# Side chains at a nanobody interface with an XRE family regulator

Target, an XRE family transcriptional regulator from Enterobacterales: MTGYELRLWRKGMNWSSDRAAEELGVSLRTWKVYEKSEKVSRVVELATVTLSIAAAVPSFGHRKTTKEKIITMIQTLTGAAGLIGRR

Starting nanobody (VHH): DVQLVESGGGLVQAGGSLRLSCAASGFSDLFPAMYWGRQAPGKGREWVSGINWNSGNTAYASSVKGRFTISRDNAKNTLYLQMNNLKPEDTALYYCARGVTFYPSAAYWGQGTQVTVSS

Folding the sequences together gives this model.
């Protein structure tokens, strides 16, 4: 994951740089360094997966949301981050 | 069934305009992000523009900012890319994608539509 891709992730979340820094527990200055990096750390990449899932939790209870859709959403995020596949 | 179907590609002269469409069906609130990507022959994929379907928030790659406009029609469940002042370097297969965020998590991809810009 590049810093440019991290910026795209943040924009997709509709978050300011201030909000993204707060959610990661880092300073705004540190966050801006991450977005300018050629590559972000593995820890930062995994944090985006966690935050994306957390943001989606309110939608899991919607009547049209099925177990299969939730599983697909989580597998999409974890697969993109190269997490251990299911067996 | 989830489907993404691109259309509106073609051959156009430099300086011309095209409007791409992506018809979307079978999606849930869990995938609020849609975006356009492109791949030129012999090159890697490039992210072009994205929109959050829920908020309407948009973003553009620097190479297309000011020339391309992403929009949506919620009634038709359709994503658009208006491409103005086209250049030969815009020649690519343009595809739409849908996912949880703009990048790196595309859950669904269209087959793409070819755009060719002649000099």
């Amino acid at each position: 994951m590049t810093g440019y891709e991290l910026r795209l992730w943040r924009k997709g979340m509709n978050w300011s740089s201030d909000r993204a820094a707060e959610e990661l527990g880092v300073s705004l200055r540190t966050w801006k360094v991450y977005e300018k990096s050629e590559k972000v750390s593995r820890v930062v990449e995994l944090a985006t997966v966690t935050l994306s899932i957390a943001a989606a939790v309110p939608s899991f209870g919607h009547r049209k949301t099925t177990k299969e859709k939730i599983i697909t959403m989580i597998q999409t995020l974890t697969g993109a981050a190269g997490l251990i596949g299911r067996r | 069934d989830v489907q993404l179907v691109e259309s509106g590609g073609g051959l156009v002269q430099a300086g011309g305009s095209l409007r791409l469409s992506c018809a979307a069906s079978g999606f849930s609130d869990l995938f609020p992000a849609m975006y356009w990507g492109r791949q030129a022959p012999g090159k890697g994929r490039e992210w072009v523009s994205g929109i959050n379907w829920n908020s309407g928030n948009t973003a553009y790659a620097s190479s297309v900012k000011g020339r391309f406009t992403i929009s949506r029609d919620n009634a038709k469940n359709t994503l658009y890319l208006q491409m103005n002042n086209l250049k030969p370097e815009d020649t690519a297969l343009y595809y739409c994608a849908r996912g949880v965020t703009f990048y790196p998590s595309a859950a669904y991809w269209g087959q793409g539509t070819q755009v060719t810009v002649s000099s």

Every structure and binding effect described here was computed, and none was measured. Numbering runs sequentially along each chain and follows no antibody scheme. Residues marked "target" belong to the regulator, and all others to the binder.

The site was mostly helical. In CDR1, L30 lay among target S59, F60, T65, K69, I70 and M73, while F31 rested on target T72 and M73. In CDR2, N52 and N57 hydrogen-bonded to the backbone of target G12 and K11, respectively. CDR3 reached from target E5, L8 and W9 across to target M73, T76 and L77.

Each variant was built on, and compared with, the best design so far, called the reference.

## 1. V100→P and S105→L

These CDR3 replacements gave a predicted gain. Proline kept valine's contacts with target M73 and L77 and added target T76, and its ring may also have stiffened the loop. L105, like the serine before it, only grazed target A80.

Elsewhere, F31 reached target T76, and S55 formed hydrogen bonds with target G12 and N14. D29 lost its bond to target H62, and A107 left target T76. Neither replacement could be credited alone, and both were carried into the new reference.

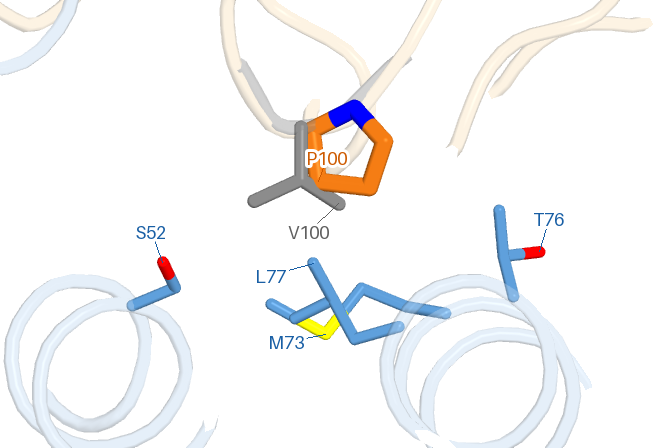
V100→P beside target S52, M73, T76 and L77, with the old side chain gray, the new one orange and target residues blue. Throughout, dashed lines are the polar contacts of just the one model drawn; some don't hold up in repeat predictions, and the text doesn't count them.

## 2. L30→S and F102→V

Predicted affinity was far lower, and the binder could not be placed reliably. L30 had filled the pocket around target F60, I70 and M73, while F102 in CDR3 had covered target L8, K11 and G12. Shrinking both probably removed too much nonpolar packing.

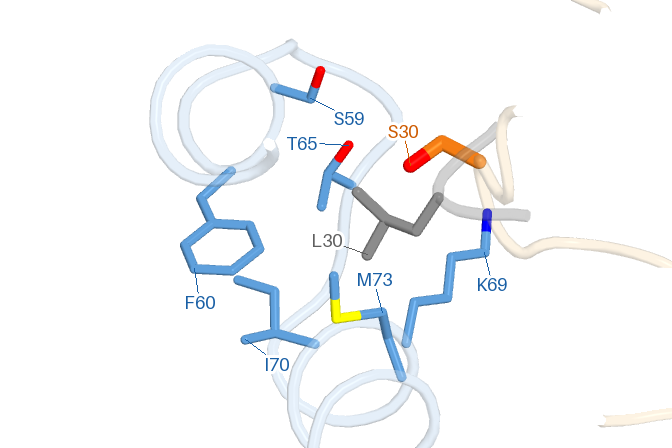
L30→S, laid onto the reference pose, among target S59, F60, T65, K69, I70 and M73.

## 3. Y103→K and L105→W

This CDR3 pair was expected to hurt. Tyrosine had rested on target M1 and E5, whereas lysine lay against target L8 and made no salt bridge to target E5. Tryptophan reached further than leucine, contacting target M1, W9, L77 and A80, but S55 lost both hydrogen bonds. The added packing apparently did not repay the losses.

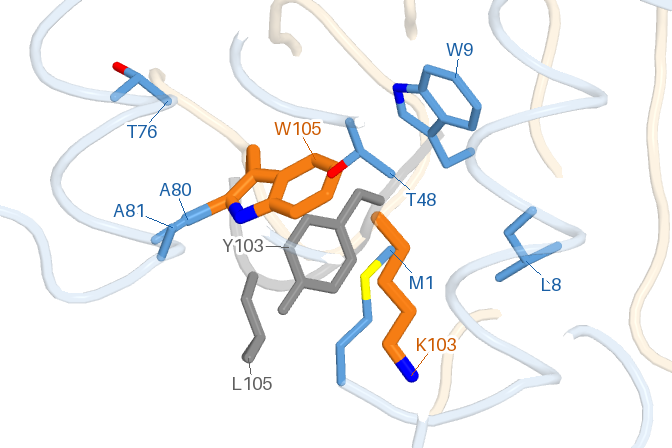
Y103→K and L105→W near target M1, L8, W9 and A80.

## 4. P100→V and T101→G

By the model, this variant was much less likely to bind, and its position on the target was uncertain. P100 had contacted target M73, T76 and L77, and T101 had leaned on target W9. Valine had been tolerated in the starting design, which suggests that glycine, alone or with the loss of proline, left CDR3 too flexible.

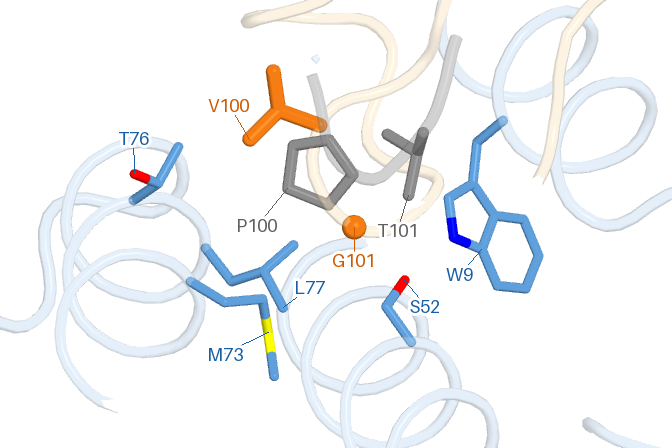
P100→V and T101→G with target W9, M73, T76 and L77.

## 5. S55→T and Y103→F

These conservative replacements brought a large predicted loss. Phenylalanine kept tyrosine's contacts with target M1 and E5, but threonine gave up serine's hold on target G12, M13 and N14. The hydrogen bonds from N52 and N57 vanished too. Threonine's extra methyl group may have displaced CDR2, although the missing tyrosine hydroxyl could also have mattered.

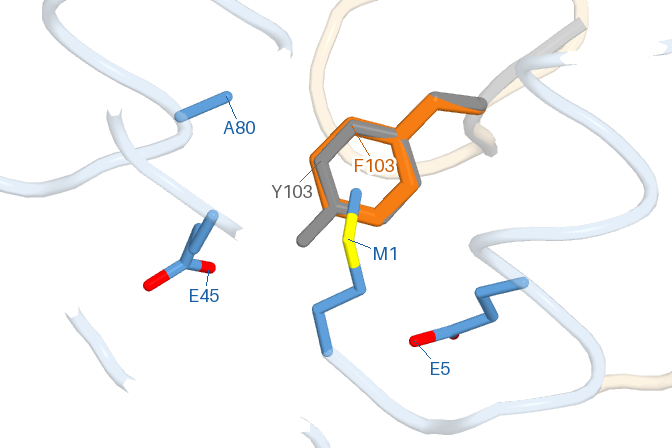
Y103→F beside target M1, E5, E45 and A80.

## 6. L30→F, N52→D and Y103→Q

The combination was expected to reduce affinity sharply. No trustworthy arrangement emerged, leaving only the old contacts as clues. Phenylalanine may have fitted the leucine pocket poorly, and glutamine lacked the ring that had covered target M1 and E5. Aspartate cannot donate a hydrogen bond as N52 probably did to the backbone of target G12.

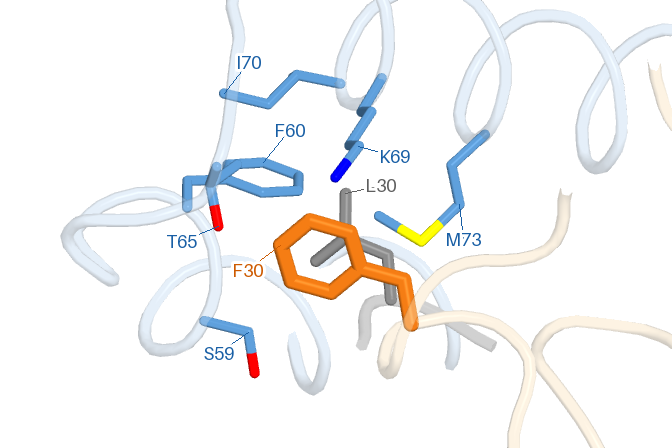
L30→F among target S59, F60, T65, K69, I70 and M73.

## 7. A33→D, N54→D and P100→V

Predicted affinity fell steeply, and the complex was poorly defined. A33 in CDR1 had made no lasting target contact, and N54 in CDR2 had only brushed target S59, so their contacts explained little. A charge at position 33 may have disturbed the loops, while valine removed proline's constraint beside target M73, T76 and L77.

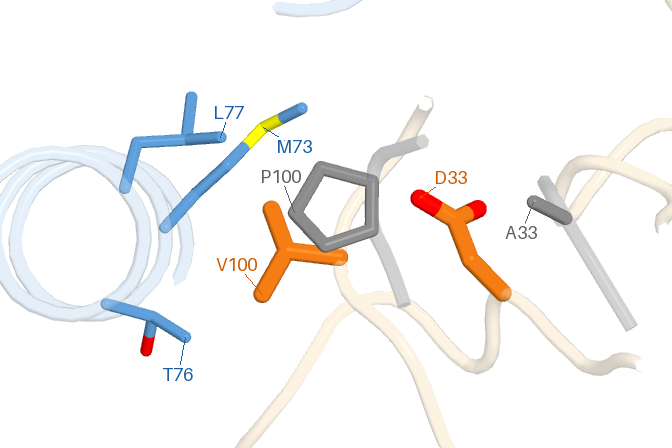
P100→V and A33→D with target M73, T76 and L77.

## 8. S28→T, L30→Q and S55→E

This set was expected to hurt badly, and it yielded no dependable binding geometry. S28 had touched target K69, and S55 had fitted against target G12, M13 and N14, where glutamate would add length and charge. Glutamine offered a polar amide to the largely nonpolar leucine pocket, a plausible but unisolated cause.

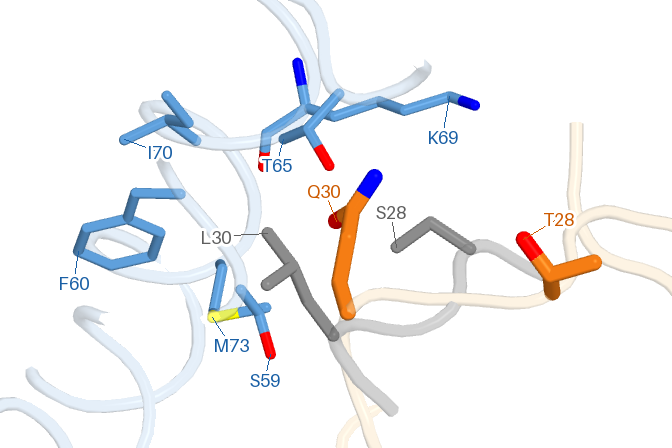
L30→Q and S28→T near target F60, K69, I70 and M73.

## 9. P104→H and L105→W

The result was a large predicted loss. P104 had rested on target L8, but histidine merely skimmed target A80, and tryptophan made only glancing contact with target T76 and A80. The binder shifted, and S55 lost its hydrogen bonds. Exchanging proline for histidine beside a bulky tryptophan may have reshaped CDR3.

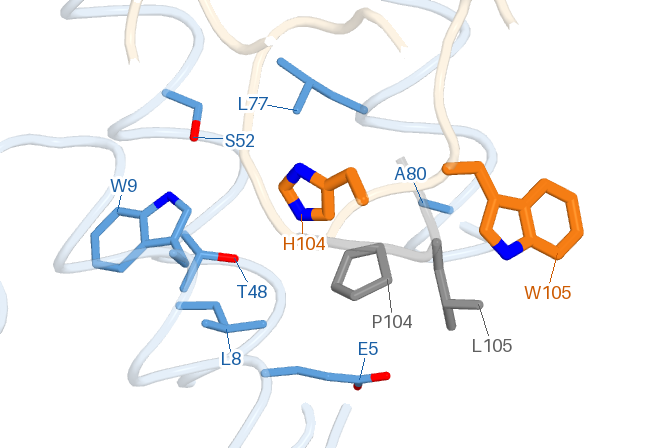
P104→H and L105→W with target E5, L8, W9, L77 and A80.

## 10. L30→W, N52→Y and A106→Y

Binding became far less likely by the model, which settled on no clear placement. Large aromatics replaced the pocket leucine, the asparagine bonded to target G12, and a CDR3 alanine lying against target L77. Crowding at any of these close contacts could have been responsible.

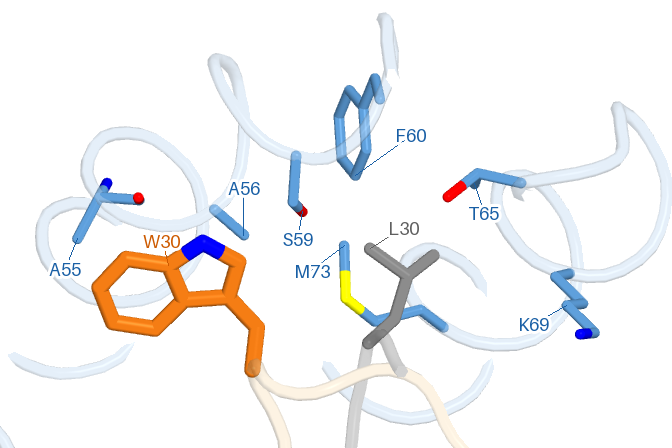
L30→W near target A55, A56, S59, F60 and M73.

## 11. S28→W, S55→V and Y108→K

Predicted affinity was much lower. Tryptophan lost serine's contact with target K69, and lysine lost tyrosine's light touch on target T72 and T76. Valine lay against target N14 without either of serine's hydrogen bonds. P100 also left target M73 and A106 left target L77, suggesting that all three loops had loosened.

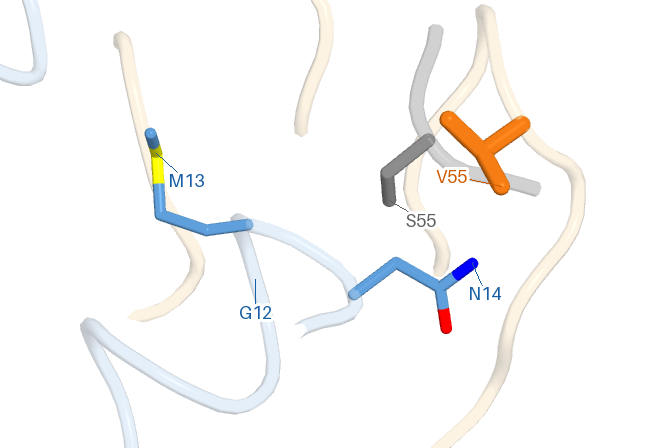
S55→V beside target G12, M13 and N14.

## 12. S55→I and T101→Y

These larger side chains were expected to reduce affinity greatly. Isoleucine, like valine, touched target N14 without hydrogen bonding. Tyrosine traded threonine's contact with target W9 for one with target S52. CDR1 gained hydrogen bonds to target H62 and K69, but these apparently could not compensate.

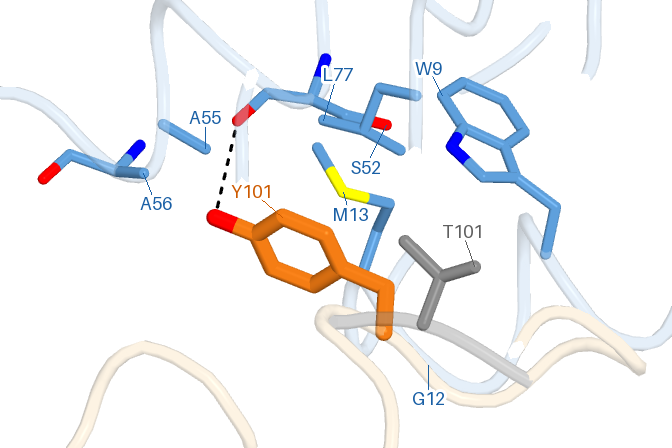
T101→Y among target W9, G12, M13, S52 and L77.

## 13. P100→Y, F102→Q and A106→I

A heavy predicted loss followed, with no credible bound structure. P100 and A106 had both sat against target L77, where larger residues may not have fitted. Glutamine also removed the aromatic face that had covered target L8, K11 and G12.

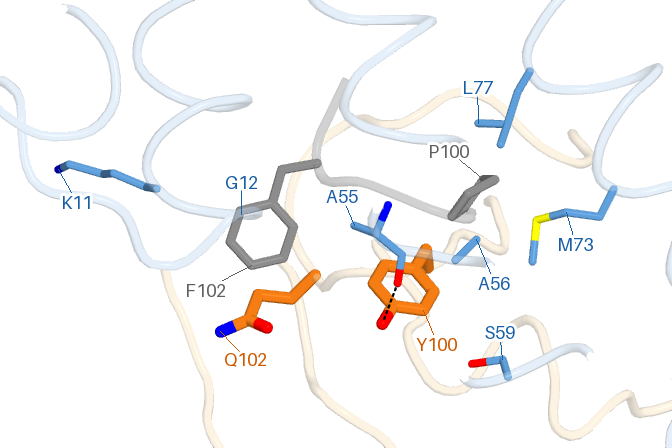
P100→Y and F102→Q with target K11, G12, M73 and L77.

## 14. S28→R and L30→T

This CDR1 pair was expected to hurt severely. Arginine found no steady partner where serine had touched target K69. Threonine hydrogen-bonded to target S59 but gave up leucine's packing. The binder moved, and F31 left target T72 and T76 for target A56. A polar bond seemed a poor substitute for a filled pocket.

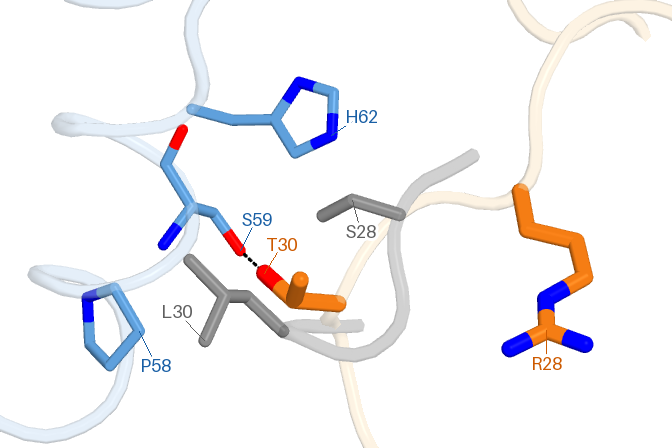
L30→T and S28→R near target P58, S59 and H62, with the reference binder laid onto the new pose.

## 15. P100→S and P104→L

The model made this variant far less likely to bind and left its orientation unresolved. P100 had lain on target M73, T76 and L77, and P104 on target L8. Proline restricts the backbone, so replacing both may have cost CDR3 its shape along with those contacts.

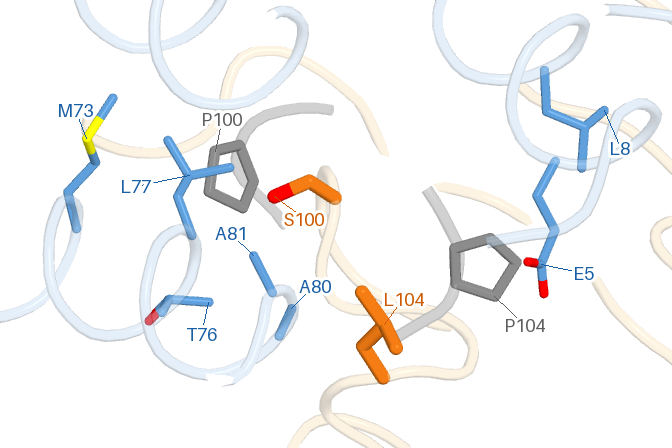
P100→S and P104→L, laid onto the reference pose, with target E5, L8, M73, T76 and L77.

## 16. N57→W, A59→D and P104→H

Predicted affinity dropped substantially. Aspartate formed a salt bridge with target R7, where alanine had only grazed target K11, and histidine exchanged proline's contact with target L8 for a hydrogen bond to target E5. Tryptophan lay against target K11 but lost asparagine's bond to its backbone, and S55 lost its bond to target G12. Those backbone bonds may have been worth more than the new side-chain pairings.

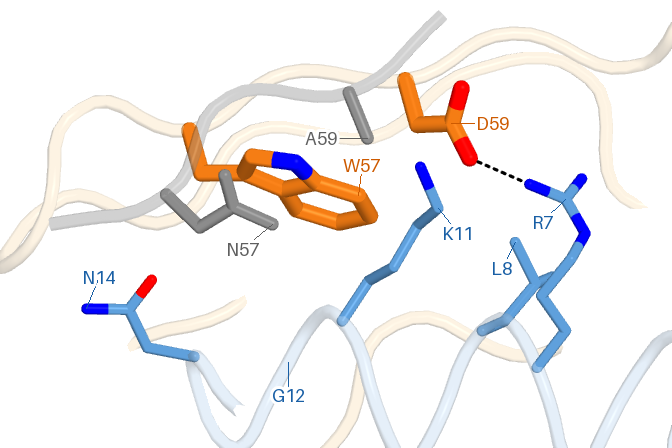
N57→W and A59→D beside target R7, L8, K11, G12 and N14.

## 17. W53→V, N54→D and S55→Q

These CDR2 replacements were expected to enhance affinity. Glutamine hydrogen-bonded to target N14, in place of serine's contacts with target G12, M13 and N14. Position 53 had no stable target contact before or after, and aspartate lost asparagine's faint touch on target S59. A59 settled against target K11, and P104 moved from target L8 to target E5.

The contacts did not fully explain the predicted gain, which may have involved loop shape. All three replacements were carried into the new reference.

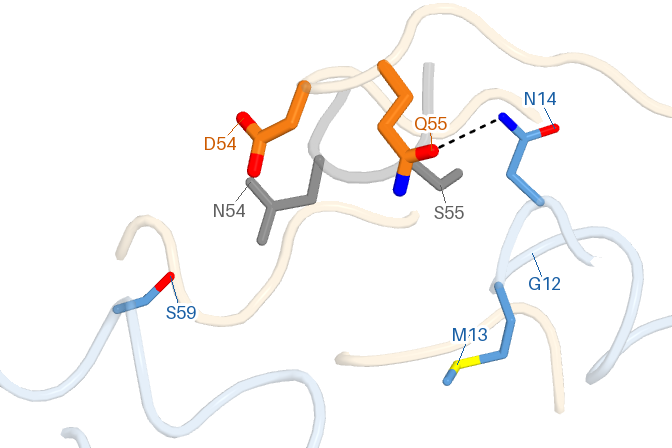
S55→Q and N54→D near target G12, M13, N14 and S59.

## 18. N57→S and T101→M

The pair produced a large predicted loss. Methionine kept threonine's contact with target W9 and added target G12 and M13. The shorter serine, however, lost both the bond to the backbone of target K11 and the contact with target N14. That lost anchor was a likely cause, although methionine's bulk may have contributed.

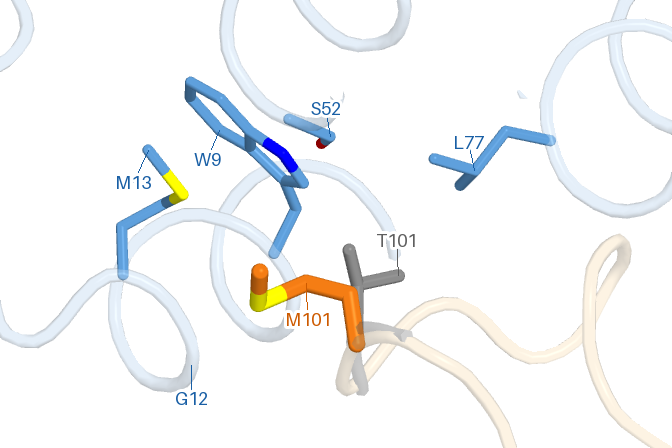
T101→M among target W9, G12, M13, S52 and L77.

## 19. L30→V, N57→Y and P104→V

Predicted affinity was far lower, and no convincing complex formed in the model. V30 was probably too short for the leucine pocket, tyrosine lacked the amide that had bonded to target K11, and V104 removed the proline resting on target E5. The reference stayed unchanged.

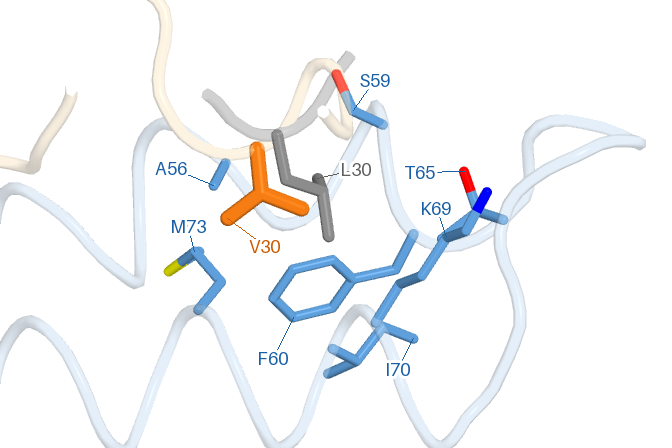
L30→V, laid onto the reference pose, near target S59, F60, K69, I70 and M73.

## The final design

Variant 17 was the best overall, with predicted affinity far above that of the start. It carried W53→V, N54→D, S55→Q, V100→P and S105→L, and its interface was modelled with confidence.

Final sequence: DVQLVESGGGLVQAGGSLRLSCAASGFSDLFPAMYWGRQAPGKGREWVSGINVDQGNTAYASSVKGRFTISRDNAKNTLYLQMNNLKPEDTALYYCARGPTFYPLAAYWGQGTQVTVSS

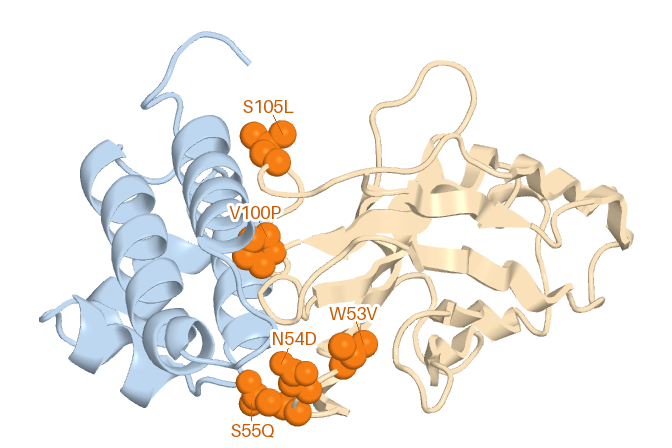
The whole final complex, with the target pale blue, the binder pale orange and side chains that differ from the start as orange spheres.

## What this target wants from a binder

In CDR1, the predictions favored a medium-sized nonpolar side chain, L30, in the pocket by target F60, I70 and M73, with aromatic F31 alongside. Every variant with a smaller, polar or aromatic residue at position 30 fared much worse, although each carried other replacements too.

In CDR2, they favored hydrogen-bonding amides: N52 and N57 for the backbone of target G12 and K11, and Q55 for target N14. Serine also served at position 55, whereas the β-branched threonine, valine and isoleucine appeared only in large predicted losses.

In CDR3, they favored compact P100 and A106 against target T76 and L77, T101 on target W9, and P104 by target E5. Aromatic F102 joined framework W47 on target L8, while Y103 covered target M1 and E5 and hydrogen-bonded to target E45.

Because replacements always came in groups, these preferences are inferences. Taken together, the predictions argued against removing the CDR3 prolines, crowding small positions with large rings, or giving up the leucine pocket or the asparagine bonds in exchange for new contacts elsewhere.